Side-chain swaps in a nanobody against a Polypteridae C-C motif chemokine

The target is a C-C motif chemokine from Polypteridae: MNENDANIGFLDTYKLLLSVLSQIYLTLALSYTLSLSRWHRSFEECCISYSSKPLPCKLIKTYAIQRSIDACHIDAIIFHTVRGRKICANLNELWVKERMLCVE

The starting nanobody, numbered sequentially along the chain: DVQLVESGGGLVQPGGSLRLSCAASGDTSNIHSTGWYRQAPGKQRELVATILSTGRPLYADSVKGRFTISRDNAKNTVYLQMNSLRPEDTAVYYCNALVIIGRYLLPPYWGQGTLVTVSS

The two are predicted to dock like this:
Amino acid sequence: MNENDANIGFLDTYKLLLSVLSQIYLTLALSYTLSLSRWHRSFEECCISYSSKPLPCKLIKTYAIQRSIDACHIDAIIFHTVRGRKICANLNELWVKERMLCVE
Amino acid sequence: DVQLVESGGGLVQPGGSLRLSCAASGDTSNIHSTGWYRQAPGKQRELVATILSTGRPLYADSVKGRFTISRDNAKNTVYLQMNSLRPEDTAVYYCNALVIIGRYLLPPYWGQGTLVTVSS
Repeated sequence: MNENDANIGFLDTYKLLLSVLSQIYLTLALSYTLSLSRWHRSFEECCISYSSKPLPCKLIKTYAIQRSIDACHIDAIIFHTVRGRKICANLNELWVKERMLCVE
Repeated sequence: DVQLVESGGGLVQPGGSLRLSCAASGDTSNIHSTGWYRQAPGKQRELVATILSTGRPLYADSVKGRFTISRDNAKNTVYLQMNSLRPEDTAVYYCNALVIIGRYLLPPYWGQGTLVTVSS
């Protein structure tokens, strides 16, 4: 292998390594930004206040709980409506306990 | 795990009184609230009264002023004092406990129910 052939092979290997490192960097950067976006979206979806108006039973699909120990500021029952909306509720209120029966 | 046992139901005349008891056993340390529900024949189950772990009572409008919910922490027992009973109070009364552990609301615990009949 002459000196020009060795230099050409070295440059091809160097370009391949840069391409691979660039793809690895892009993949890691994309994964990192997707993780940050998912974390940010989760935080932004926290209930910050409660509905004052009771939600009718026929509109309730499911419910879940939000706890203040999970990076949210308040505890809440989250009612998910049949149309895909989220209604924030206070478990300490009577109507909320009543509406939890609709899902049972 | 929480077990609930109701007692104190029976037959009573209109205007009479009964006291229901709900004894809780097992792991009662994470109970958020304990309450009484009732189901009359042909009707849906409805909340009657509940008492929060803080001791704050909440009542349905239909029983306010007639029923009183209370708790004895030493006995892990919740009471429902029912005064001025009416025929429309006739139902099976169920005890219910809501338990929250960390970030999870467990499925509600139910007792087997106690029958209250208000009739002449």

All structures and binding changes here come from computer prediction, and none has been measured.

1. The first candidate is H32V/L52E, in the binder's CDR1 and CDR2. Neither old residue has a known partner, since the starting design cannot be placed reliably on the target. What the pair does, basically, is boost predicted binding, and this becomes the running best. V32 grazes target L91, while E52 forms a salt bridge with target K97. An acid facing that lysine could help fix the orientation, though the two swaps share the credit.

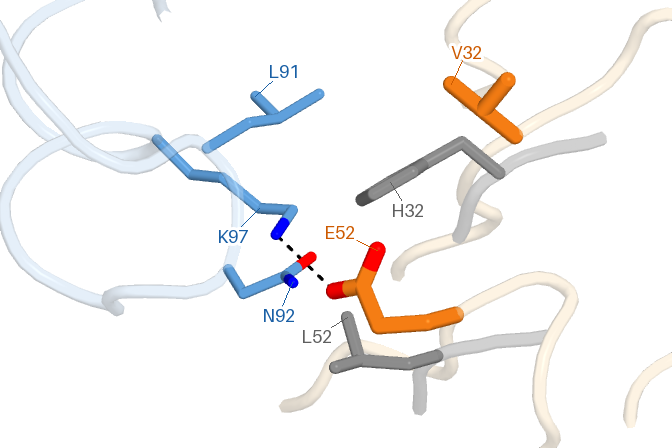
H32V/L52E near target L91, N92 and K97, with old side chains gray, new ones orange and target residues blue. Each close-up shows one of several predicted models, with close polar atoms joined by dashes; a bond that most other predictions lack is treated as absent in the text.

2. Next is V32L/S33D/R56K. V32 and S33 only brush target L91 and K97, respectively, and R56 hydrogen-bonds to the backbone of target N92. Once these swaps are in, predicted affinity is about the same, so the running best stays. L32 now rests against L91, D33 forms a salt bridge with K97, and binder L58 also meets K97. But K56 loses the hydrogen bond, so gains and losses may cancel.

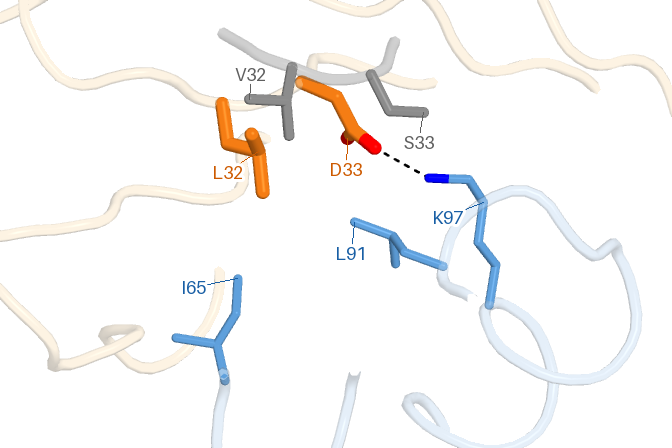
S33D and V32L with target I65, L91 and K97.

3. L98Y changes a CDR3 leucine that lies against target M100. The binder's modelled grip stays roughly as it was, and the swap is not kept. Y98 retains the M100 contact and adds a hydrogen bond to target E104. There seems to be room for a ring, but the extra bond may be worth little when water can supply the same thing.

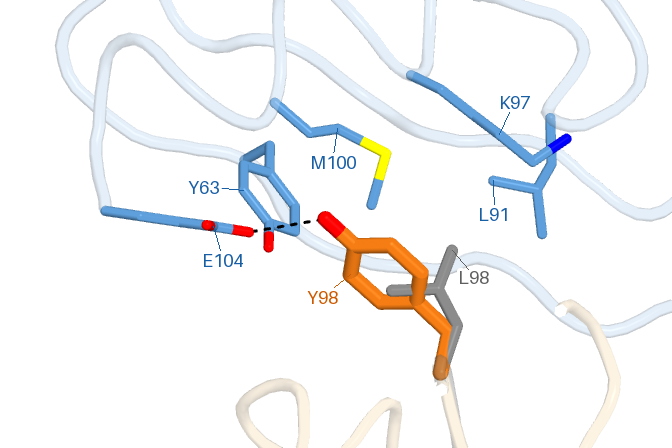
L98Y among target Y63, L91, K97, M100 and E104.

4. I100S replaces a CDR3 isoleucine that sits against target I65 and R67. If it is introduced, the predicted verdict is severe impairment. The binder no longer settles into a dependable position. Serine is too small and polar to cover the same surface, and this lone swap suggests that I100 is a hydrophobic anchor.

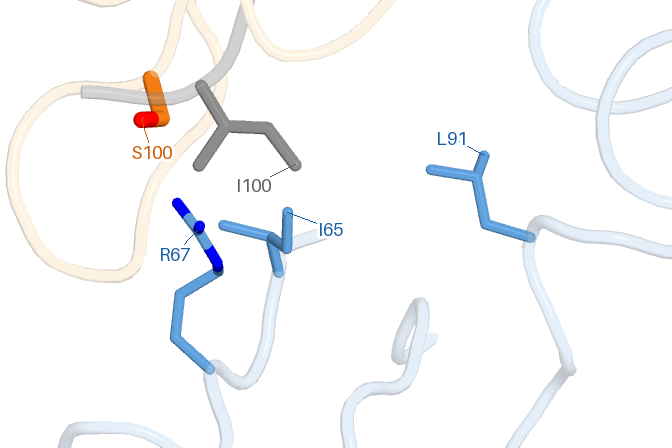
I100S with target I65, R67 and L91.

5. Now take L58Q/R103S/Y104R. In CDR2, L58 leans on target E93. In CDR3, R103 skims target I65, R67 and D70, and Y104 skims I65. This variant gives a predicted affinity gain and becomes the running best. Q58 hydrogen-bonds to the target's N92 backbone and lies against L94, S103 nestles against R67, and R104 remains marginal. The amide may suit a spot with exposed backbone, and removing R103 may ease repulsion from R67, but neither effect is isolated.

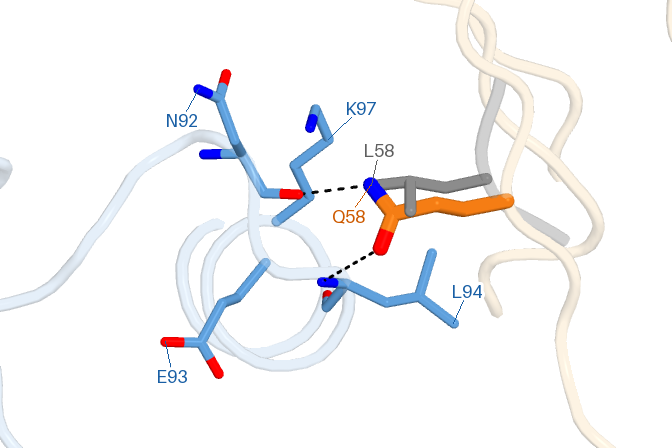
L58Q beside target N92, E93, L94 and K97.

6. G102A adds a methyl group to a CDR3 glycine whose backbone hydrogen-bonds to target R67. What it does is reduce predicted binding, so the glycine stays. A102 has no lasting contact with the target. The bond probably depends on a backbone shape or a close approach that glycine allows more easily.

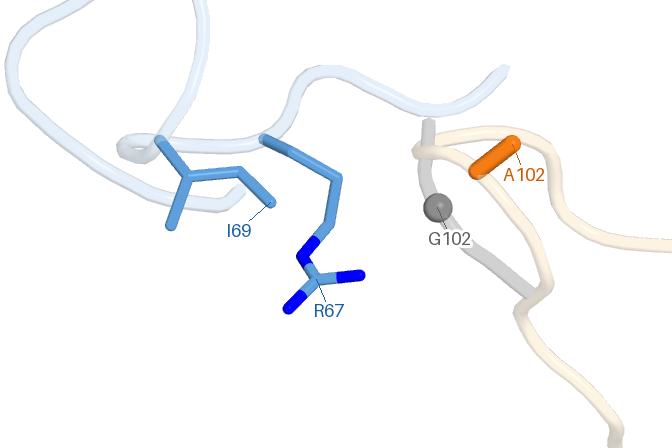
G102A near target R67 and I69.

7. In S33K/I100E/S103F, the outgoing S33 grazes target K97, I100 covers target I65 and R67, and S103 touches R67. With all three swaps in, expected affinity is much lower. No reliable arrangement of the complex emerges. Putting a charge at the hydrophobic anchor could be enough, although a lysine near K97 and a bulky ring near R67 are also suspects.

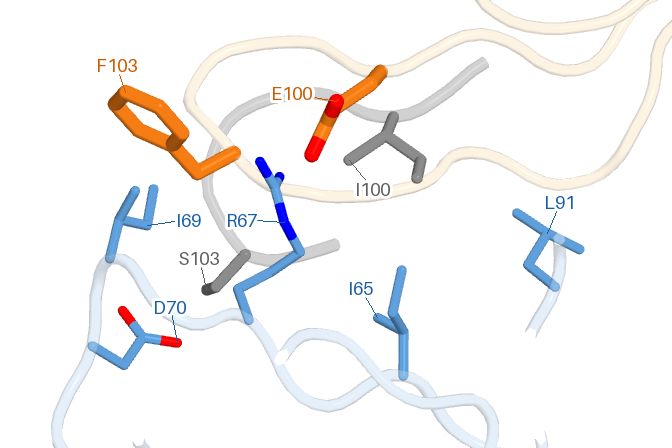
I100E and S103F laid onto the earlier design's pose, with target I65, R67, I69, D70 and L91.

8. L98I/I100P alters two CDR3 residues: L98, now against target K97 and M100, and I100, against target I65 and R67. The predicted grip is greatly loosened. I98 keeps M100 but trades K97 for L91, and P100 keeps only R67. Losing I65 is a plausible cause, and proline may also distort the loop.

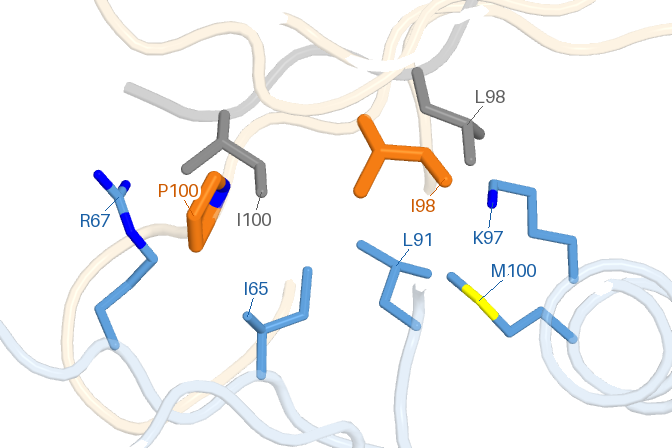
L98I/I100P with target I65, R67, L91, K97 and M100.

9. Q58L/Y59N acts on CDR2, where Q58 bonds to the target's N92 backbone and touches L94, and Y59 just reaches L94. The computed verdict is heavy impairment. L58 still meets L94 but cannot make the hydrogen bond, and N59 is as peripheral as the tyrosine was. The lost bond may matter, but leucine served here in earlier designs, so Y59N could also be disturbing the nanobody itself.

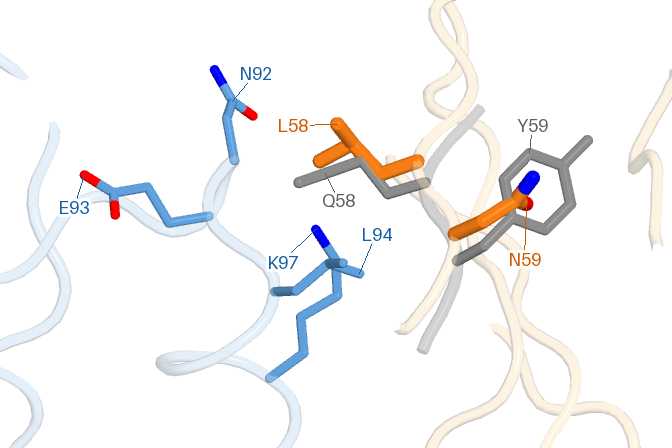
Q58L/Y59N near target N92, E93, L94 and K97.

10. T50F/L98F/I100L changes three contact residues. T50 in CDR2 touches target K97, L98 touches K97 and M100, and I100 touches I65 and R67. The result is a large predicted affinity loss, with no trustworthy placement. Since position 98 accepted a ring earlier, crowding at 50 or the altered branching at 100 seems the likelier cause.

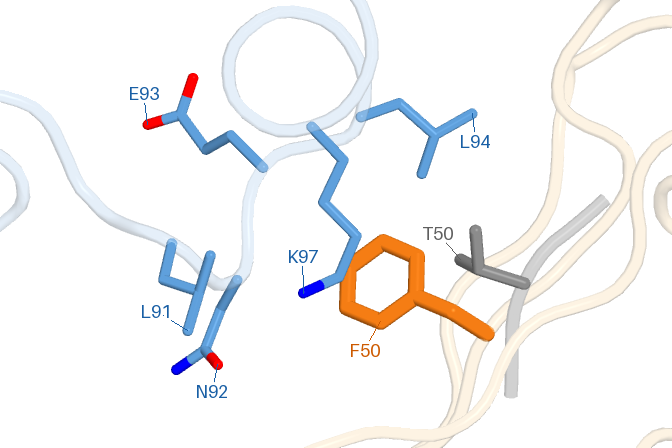
T50F with target L91, N92, E93, L94 and K97.

11. The next candidate is T50Y/Q58R/R104W. T50 rests on target K97, Q58 engages target N92 and L94, and R104 brushes target I65. What these swaps do is sharply reduce predicted binding. The binder's position becomes uncertain. A ring at 50 may again be too large, and R58 would bring positive charge near K97, but the blame cannot be divided.

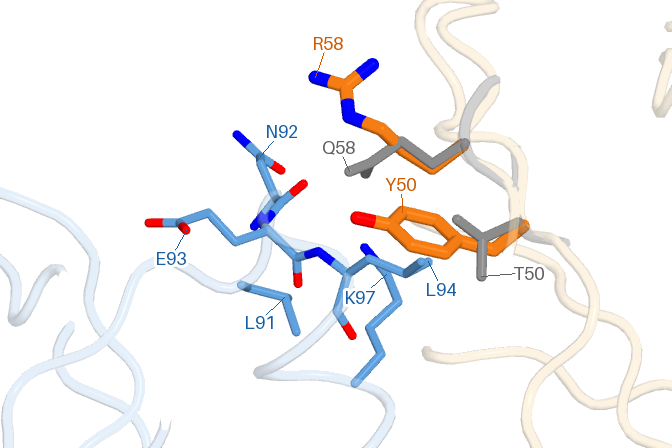
T50Y and Q58R laid onto the earlier design's pose, with target L91, N92, E93, L94 and K97.

12. R104L/L105W changes neighbors in CDR3. R104 has little contact with target I65, whereas L105 lies across target Y63 and I65. Once both are in, predicted affinity is far lower, and no convincing complex forms. Tryptophan may be too bulky beside this target strand, though losing the soluble arginine could contribute.

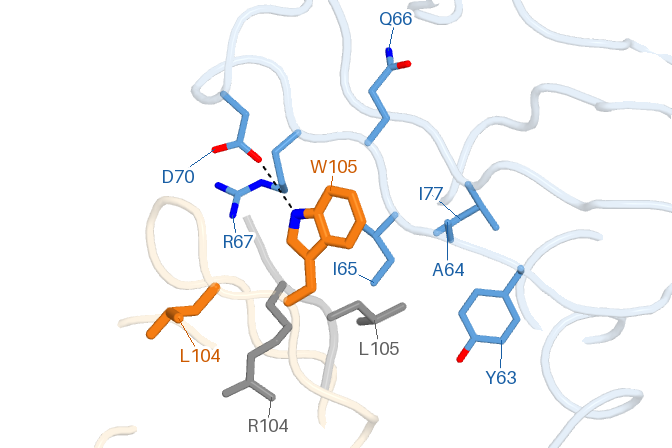
L105W and R104L with target Y63, A64, I65, Q66, R67, D70 and I77.

13. I100V/G102Y/P108A is spread along CDR3. I100 covers target I65 and R67, G102 bonds to R67, and P108 grazes target Y63. The modelled grip is much weakened. V100 retains only R67, and neither Y102 nor A108 holds a steady contact. Binder L105 also leaves Y63 and I65, with L106 taking over at I65. The loop appears to slip, perhaps because it loses both its glycine and part of its anchor.

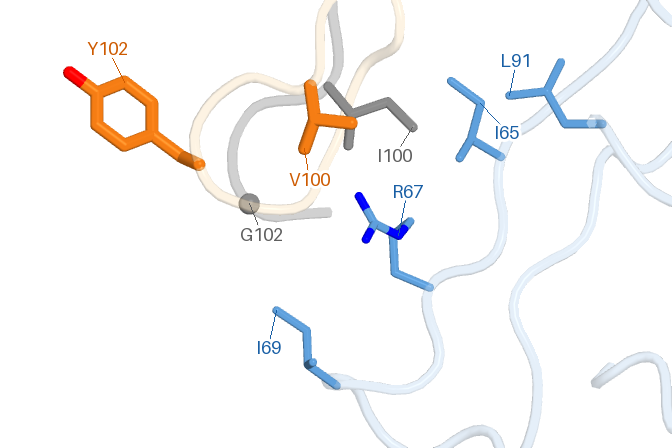
I100V and G102Y with target I65, R67, I69 and L91.

14. S33D/Q58H replaces a serine at the fringe of target K97 and the glutamine that engages target N92 and L94. If it is introduced, the predicted verdict is impairment. D33 presses against K97 in a salt bridge, and binder T50 and W110 gain hydrogen bonds to target K97 and E104, respectively. H58, however, keeps L94 without the N92 bond. That loss may outweigh the additions, which would fit the result with Q58L/Y59N.

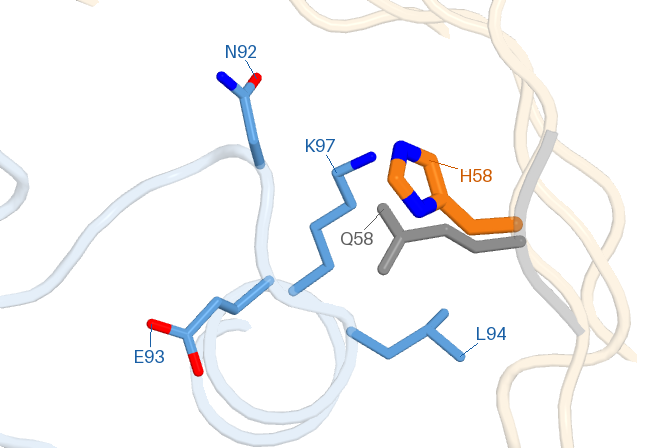
Q58H beside target N92, E93, L94 and K97.

15. In T50A/E52D/G102A, the outgoing T50 touches target K97, E52 at this stage only skims target N92, and G102 bonds to target R67. The variant gives a steep predicted affinity loss and has no well-defined binding position. G102A is already unfavorable alone, and shortening two side chains near K97 probably compounds the damage.

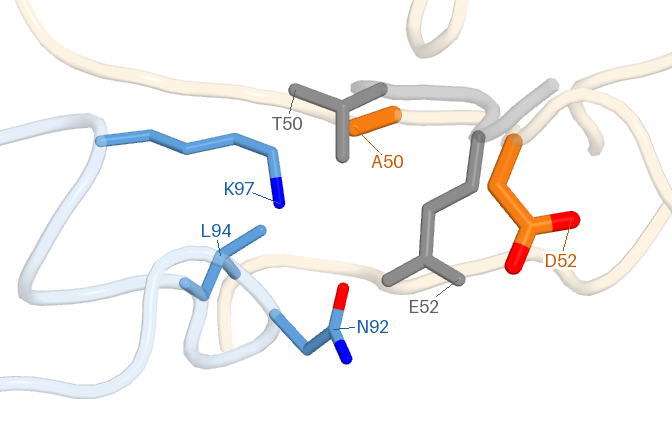
T50A and E52D with target N92, L94 and K97.

16. L105G removes the CDR3 side chain lying across target Y63 and I65. What it does is boost predicted binding, making this the running best. The binder shifts, and G105 forms a backbone-to-backbone hydrogen bond with Y63. Binder S33 and E52 now press against target K97, although R56 brings a like charge close to it. Binder L47 loses K97, and I100 loses R67. Removing bulk probably lets the loop lie directly along the target strand, consistent with the trouble when tryptophan occupied this position.

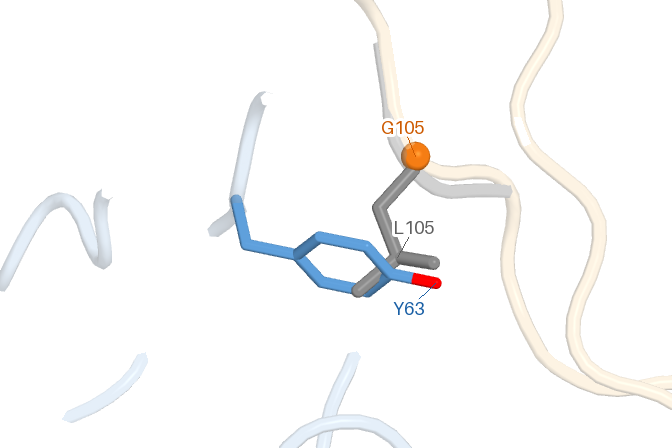
L105G with target Y63, showing the old binder laid onto the new pose.

The best design overall carries H32V/L52E/L58Q/R103S/Y104R/L105G. It is predicted to bind far better than the start, with moderate confidence in the modelled interface: DVQLVESGGGLVQPGGSLRLSCAASGDTSNIVSTGWYRQAPGKQRELVATIESTGRPQYADSVKGRFTISRDNAKNTVYLQMNSLRPEDTAVYYCNALVIIGSRGLPPYWGQGTLVTVSS

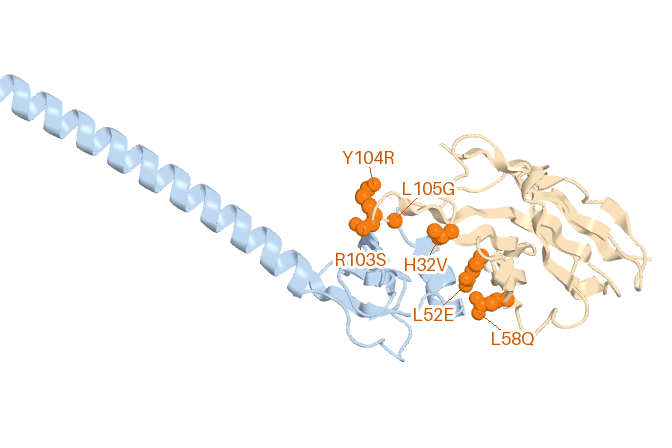
The whole final complex, with the target pale blue, the binder pale orange and side chains that differ from the start as orange spheres.

So what does this target want? Along its Y63 to R67 stretch, the predictions favor close backbone contact from CDR3. Binder G105 and S103 pair with the backbones of Y63 and I65, and G102 bonds to R67, so small residues suit these positions. I100 supplies the hydrophobic anchor against Y63 and I65. Every candidate replacing it fares much worse, though only serine is tested alone.

Around target K97, the predictions favor a compact T50, an acidic E52 for the salt bridge, and Q58, whose amide bonds to both K97 and the N92 backbone. R56 also bonds to that backbone. Position 98 suits leucine against K97, M100 and L101, and tolerates tyrosine in an earlier design. Binder Y37, P108 and W110 help cover L101, L47 meets L94 and E98, and P107 meets V103 and E104, although none of these is tested alone.

The predictions argue against rings at 50, side chains at 102, bulk at 105, and giving up I100 or the amide at 58. Extra polar contacts are not enough in themselves: neither candidate with D33 nor the one with Y98 improves predicted binding.